The target was the NusG-like N-terminal domain-containing protein from Holdemania.

Target sequence: MSWYFIETERFQEEQVKETLLNSQFDAFAPKKEMYFKKGDLTTLTLRFLFPGTVLIHDPASPPQFAKKLNAWLDRNQPGSEGIHREADAYFSLASDEKETLEQLLNEKKILQFSTGIIRNKELHVLKGPLQGHEKEIQKIKRHQRLATLPIKLCGQTIPLILGLEVIEKNG

Starting minibinder: QPRTLLELLERGEDKEARALFQALLESGEVEEVFEEVMGDDEDDINFKGEPSEEIYDADYEEFLQVLQERLELLEAEQ

Predicted complex (target, then binder):
Amino acid sequence: MSWYFIETERFQEEQVKETLLNSQFDAFAPKKEMYFKKGDLTTLTLRFLFPGTVLIHDPASPPQFAKKLNAWLDRNQPGSEGIHREADAYFSLASDEKETLEQLLNEKKILQFSTGIIRNKELHVLKGPLQGHEKEIQKIKRHQRLATLPIKLCGQTIPLILGLEVIEKNG
Amino acid sequence: QPRTLLELLERGEDKEARALFQALLESGEVEEVFEEVMGDDEDDINFKGEPSEEIYDADYEEFLQVLQERLELLEAEQ
Repeated sequence: MSWYFIETERFQEEQVKETLLNSQFDAFAPKKEMYFKKGDLTTLTLRFLFPGTVLIHDPASPPQFAKKLNAWLDRNQPGSEGIHREADAYFSLASDEKETLEQLLNEKKILQFSTGIIRNKELHVLKGPLQGHEKEIQKIKRHQRLATLPIKLCGQTIPLILGLEVIEKNG
Repeated sequence: QPRTLLELLERGEDKEARALFQALLESGEVEEVFEEVMGDDEDDINFKGEPSEEIYDADYEEFLQVLQERLELLEAEQ
């Protein structure tokens, strides 16, 4: 079972996902829990992990998958307008790349918010999916509760912005 | 004109959207949201130096999602 990344126009991800699901594609759009503040209210919201992207589980090979999706796109169904096609917009993950994402995501395809501490200039994640990825974090914006985690996708390193609160910093 | 920025992106007009984004930054119309995502802070921690251009692009994508959240909340209240 492969994971295919499908490029979409921004802000059309949910509509594209639902249209694909209604057409029997096994589509999903991973999300991440992020810090949100409005006035005195502090909470977590869900944002797309890969903006401008919808994923599809499919056992077909890349050429067979592309043929199937392009044939479906040629029907011009309502809600498919936002899908990019034929510009290397469809690609599958290698096994190790897929395993990394599966480890980061929960059963609902959500990358949950993490909490940690900094001691002796080292990050220690106490809760959340960033446990075990401490030495891979490139940057933390403490006030915004953001962390940058580089991951490998299709042989390229992509910086992901994820939710992380540092609740204590000593050194 | 922050709504215009999101409309350009939804239509795939990325070059025009980038130009409008720069104008909105210069005018201050998106400053609060921009500072929330991309603002520098003394408490920021850099563990490893990556080129700022790659990080800046990721920050821009995050800013766009935050901007959409703010606008949707405003529209839902009125």

Every structure and every effect on binding described here came from computation, not from experiment.

The first design combined F47L, I55V and D59F. Binder F47, in a loop, lay against target I137, Q138 and I140. In helix 4, I55 had no steady partner and D59 only grazed target I161. The variant ranked about level with the start, which remained the working design. F59 reached target K139, K141, L146, T148 and I161, and V55 met target P159, but L47 kept only target I137 and a backbone hydrogen bond to Q138. Gains along the helix may have offset losses in the loop and elsewhere.

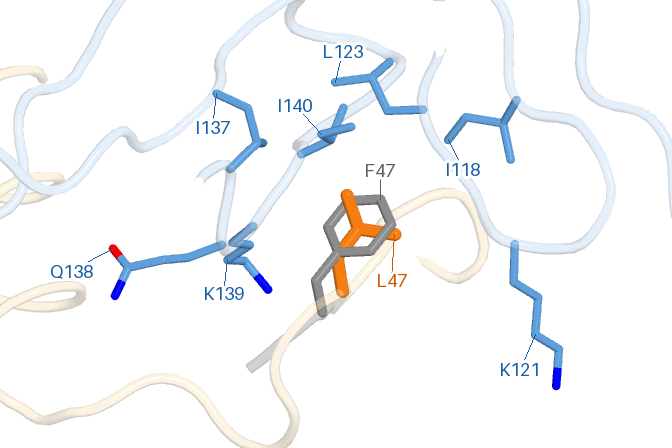
F47L near target I137, Q138 and I140, with the old side chain gray, the new one orange and target residues blue. Only one of the repeated predictions is pictured each time, with dashes for its possible hydrogen bonds; the text goes by what most predictions agree on, which may be fewer bonds.

E62W replaced a helix 4 glutamate that formed salt bridges with target K32 and R47 and touched I161. This design scored far below the working design. Tryptophan found nonpolar partners in target M34, L146 and I161, but the salt bridges were gone. The added hydrophobic contact probably could not repay the loss of a countercharge beside these basic residues.

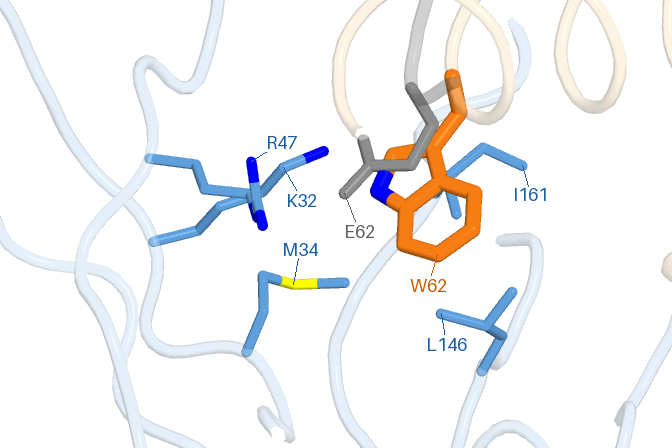
E62W among target K32, M34, R47, L146 and I161.

D59T, E61G and E62A were made together in helix 4, where D59 skirted target I161, E61 paired with target R10, and E62 paired with target K32 and R47. The set was predicted to destabilize the complex severely. T59 added nothing, G61 had no lasting partner, and A62 retained only target I161. Lost charge pairing was a likely cause, although glycine may also have weakened the helix.

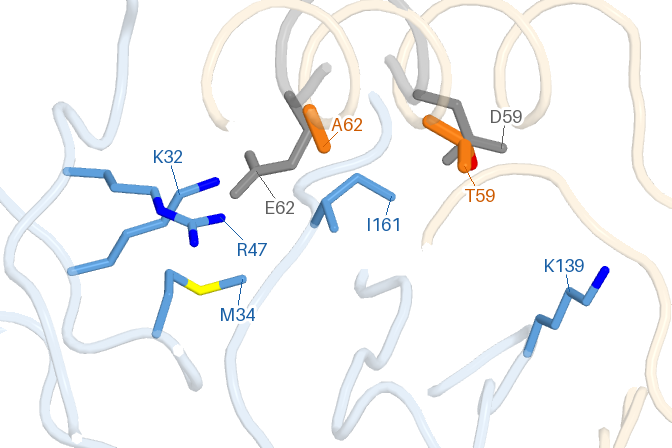
E62A and D59T with target K32, R47, K139 and I161.

Farther along helix 4, R70L replaced an arginine that rested on target F36. The design ranked lower. Leucine contacted target K38 instead, suggesting that the long arginine, whose charged end can interact favorably with aromatic rings, was the better partner for the phenylalanine.

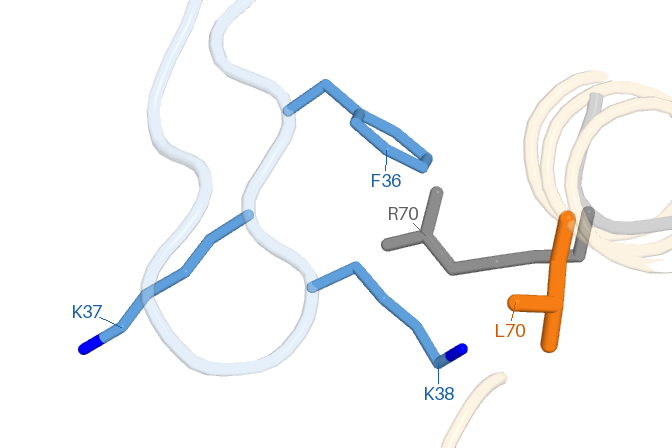
R70L beside target F36, K37 and K38.

The next design carried K48I, I55Y and L73R. Binder loop residue K48 brushed target K135 and Q138, I55 lacked a regular contact, and L73 in helix 4 leaned on target F36. Predicted binding was far worse. No reliable bound arrangement emerged, so contacts could not explain the result or single out a substitution.

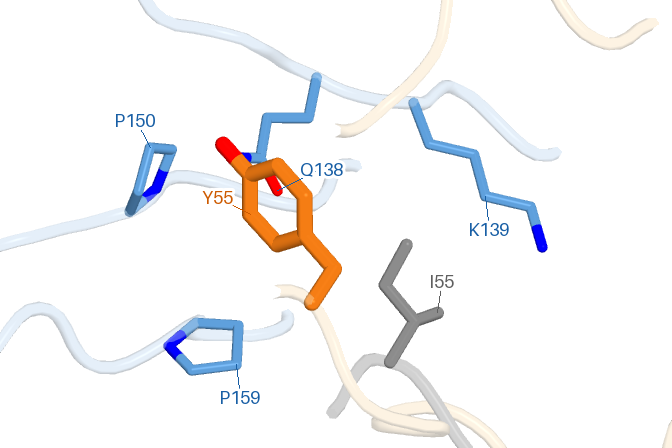
I55Y, laid onto the earlier design's pose, near target Q138, K139, P150 and P159.

E62R reversed the charge of the binder residue bridging target K32 and R47. It ranked far lower, and the binder could not be placed with confidence. Repulsion between like charges was plausible, and together with the tryptophan and alanine variants the result pointed to a need for an acid here.

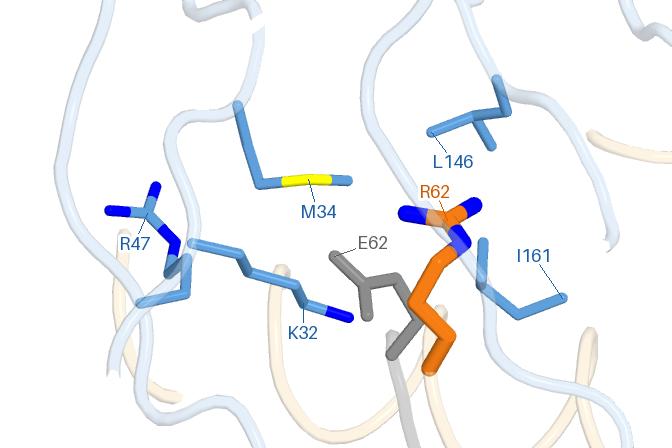
E62R with target K32, R47 and I161.

D41I, I45V and Q68L came next. In the binder loop, D41 scarcely reached target H143, while I45 nestled among target I118, R142 and K169 and paired its backbone with I140. Helix 4 residue Q68 touched target F11. The combination scored far below the working design and gave no dependable pose. A shorter side chain at position 45 might have loosened the loop's hold, but its effect was not isolated.

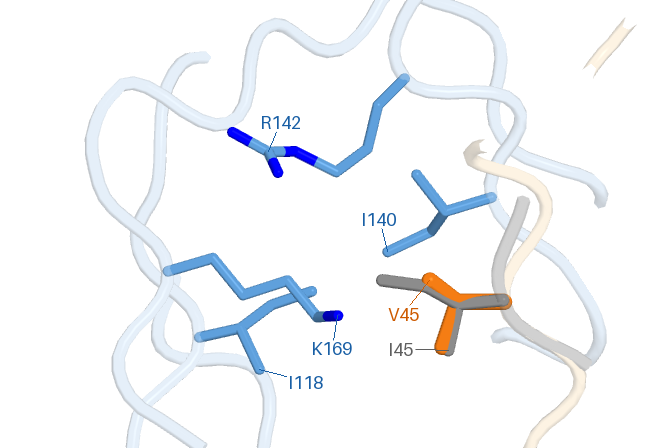
I45V amid target I118, I140, R142 and K169.

L71A shortened a helix 4 leucine that had no sustained contact with the target. The substitution was predicted to destabilize the complex greatly. Alanine likewise stayed clear of the target, and the loss of a hydrogen bond from the binder's E10 backbone to target Q12 explained little. The leucine may have supported the binder's own fold.

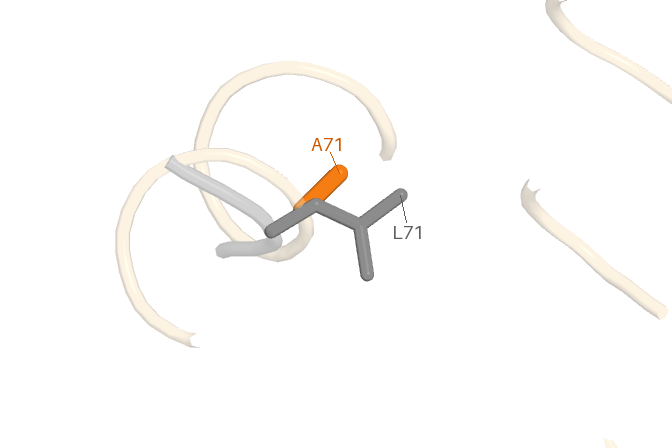
L71A, with no target residue close enough to be drawn.

Another design joined E10S, D14E and Q65E. In helix 1, the E10 backbone hydrogen-bonded to target Q12; in helix 2, D14 paired with target R10; and in helix 4, Q65 lay against target R47, F48 and P51, bonding to the F48 backbone. The variant ranked far lower. Its placement was uncertain, leaving the cause open, though glutamate would lack glutamine's ability to donate a side-chain hydrogen bond.

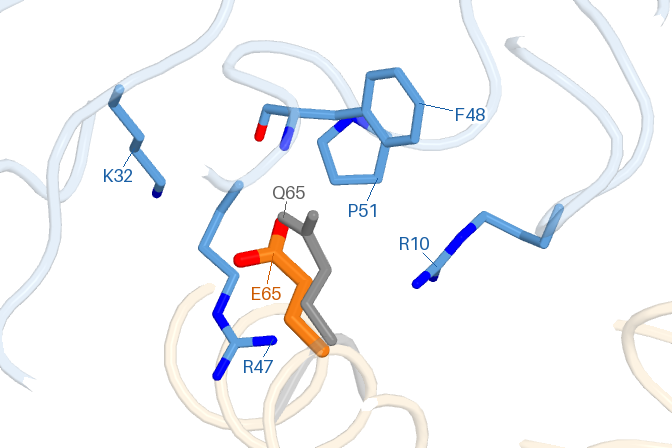
Q65E near target R47, F48 and P51.

E10R, F47V and E54L altered the binder glutamate touching target Q12, the loop ring lying on target I137, Q138 and I140, and a helix 4 residue at the edge of target P159. This design was predicted to bind worse. L54 settled against target P159, but the new arginine found no steady partner and V47 held only target Q138. Like leucine, valine seemed to cover the hydrophobic patch less well than phenylalanine, although its share of the decline was unknown.

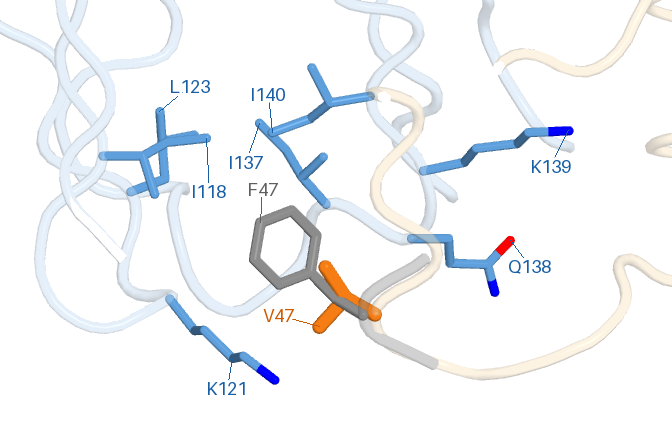
F47V beside target I118, I137, Q138 and I140.

D14P put proline in place of the helix 2 aspartate that formed a salt bridge with target R10. It scored above the start and became the working design. Proline made no persistent target contact, but the interface shifted. Binder F21 took over target F11 from binder L6 and L9, while binder M38 met target Q144 and bonded through its backbone to target K141. The benefit was probably indirect, perhaps from proline restricting the backbone near the start of the helix.

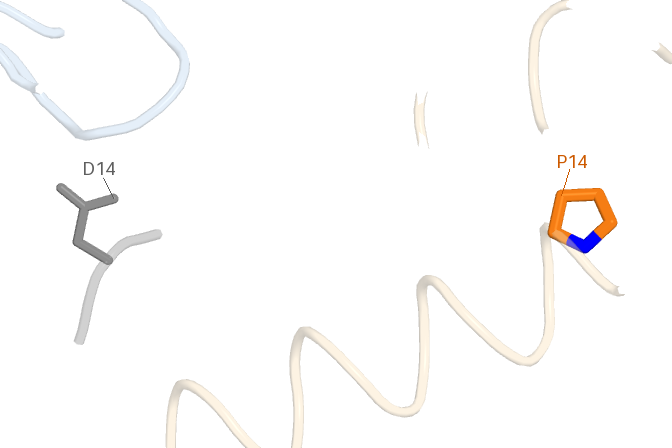
D14P, with the old binder laid onto the new pose and no target residue near enough to be drawn.

On this background, Q68D changed the helix 4 glutamine adjoining target F11. The design ranked lower. Aspartate still touched that ring, so the contacts offered no clear explanation, though a short, charged side chain may have been a poorer neighbor for a nonpolar surface.

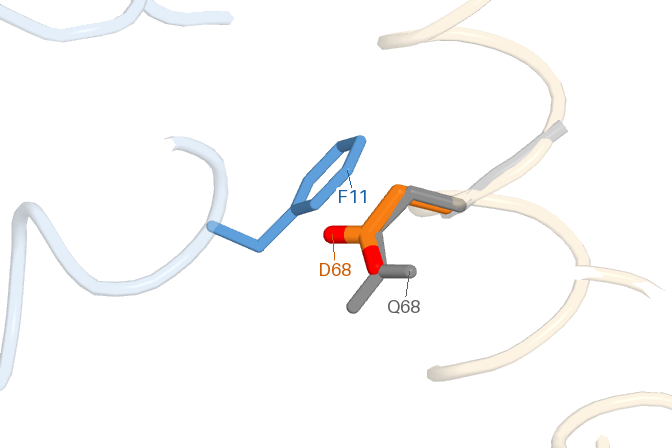
Q68D next to target F11.

Q68D was then combined with D59F and E62D. In the working design, D59 now paired with target K139, E62 bridged target K32 and R47 while touching L146 and I161, and Q68 met target F11. Together the substitutions were predicted to stabilize the complex, and all were carried forward. F59 spread across target K139, K141, L146, T148 and I161, D62 preserved the salt bridges, and D68 stayed on target F11. Lysine stems are nonpolar, so this patch could plausibly welcome an aromatic ring. Since Q68D alone had ranked lower, the gain probably came from F59, D62 or their combination, although D59F had brought no net gain alongside F47L and I55V.

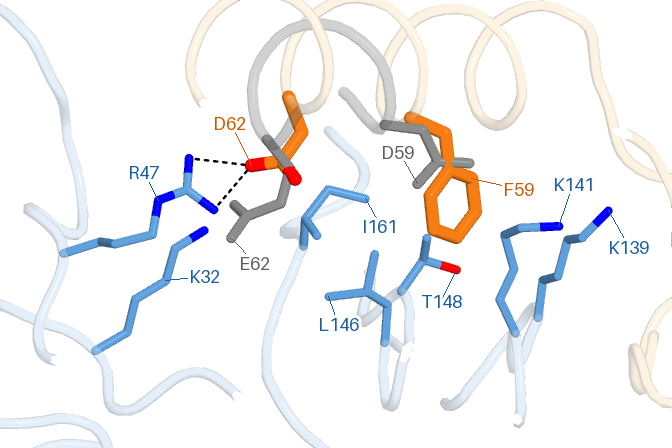
E62D and D59F with target K32, R47, K139, K141, L146, T148 and I161.

E69Q neutralized a helix 4 glutamate that paired with target R10 and R47 and touched F11. The ranking hardly moved, and the working design kept E69. Glutamine lay against target F36 and R47 and hydrogen-bonded to target T45 and the L46 backbone, apparently a fair exchange for the salt bridges.

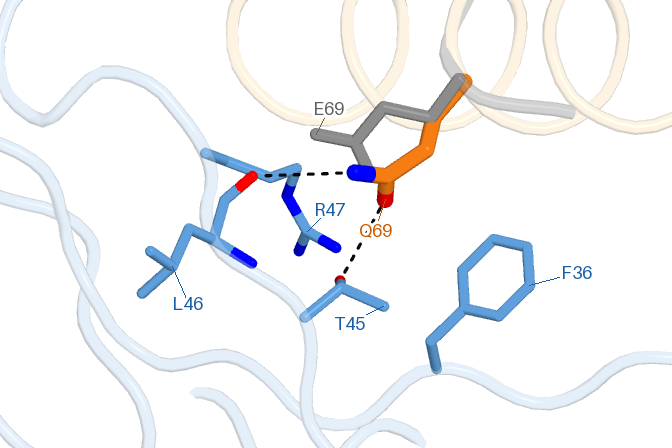
E69Q, with the old binder laid onto the new pose, near target F36, T45, L46 and R47.

M38F, F47I and F59Y were introduced together. M38 in helix 3 contacted target K141 and Q144, F47 covered target I118, I137, Q138 and I140, and F59 occupied the patch around target L146 and T148. The result scored far below the working design. F38 added target L146, and Y59 hydrogen-bonded to target T148 and the K139 backbone, but I47 lost its packing against target I118 and Q138. Reduced loop coverage or the cost of burying a hydroxyl may have outweighed the new contacts; the effects could not be separated.

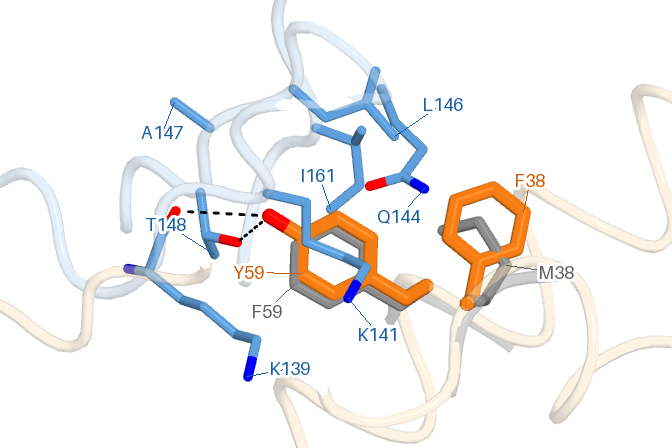
F59Y and M38F among target K139, K141, Q144, L146 and T148.

The best design overall carried D14P, D59F, E62D and Q68D. It had a confidently modelled interface and was predicted to bind far better than the start.

Final sequence: QPRTLLELLERGEPKEARALFQALLESGEVEEVFEEVMGDDEDDINFKGEPSEEIYDAFYEDFLQVLDERLELLEAEQ

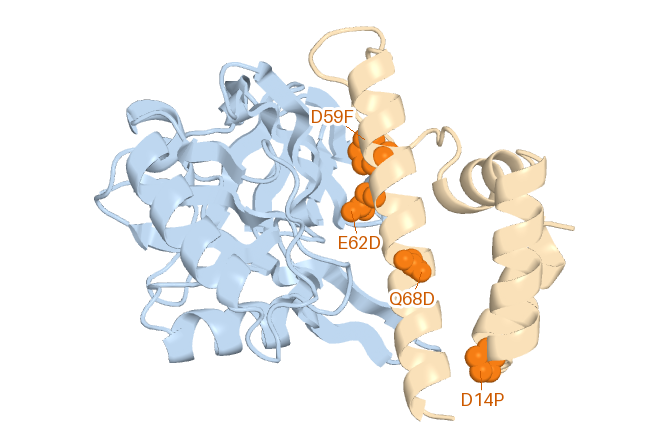
The whole final complex, with the target pale blue, the binder pale orange and side chains that differ from the start as orange spheres.

Against this target, the predictions favored a binder loop that paired its backbone with the target strand at Q138 and I140, with hydrophobic I45 and aromatic F47 covering the neighboring target isoleucines and acidic D40 and D44 meeting the strand's lysines. In helix 4, they favored an acid at position 62, facing target K32 and R47, and, in combination with other substitutions, phenylalanine at 59. Proline was preferred at binder position 14, arginine at 70 and leucine at 71, while 69 accepted glutamate or glutamine. They argued against a bulky or positive residue at 62, alanine at 71, Q68D on its own and, less certainly, smaller aliphatic side chains at 47.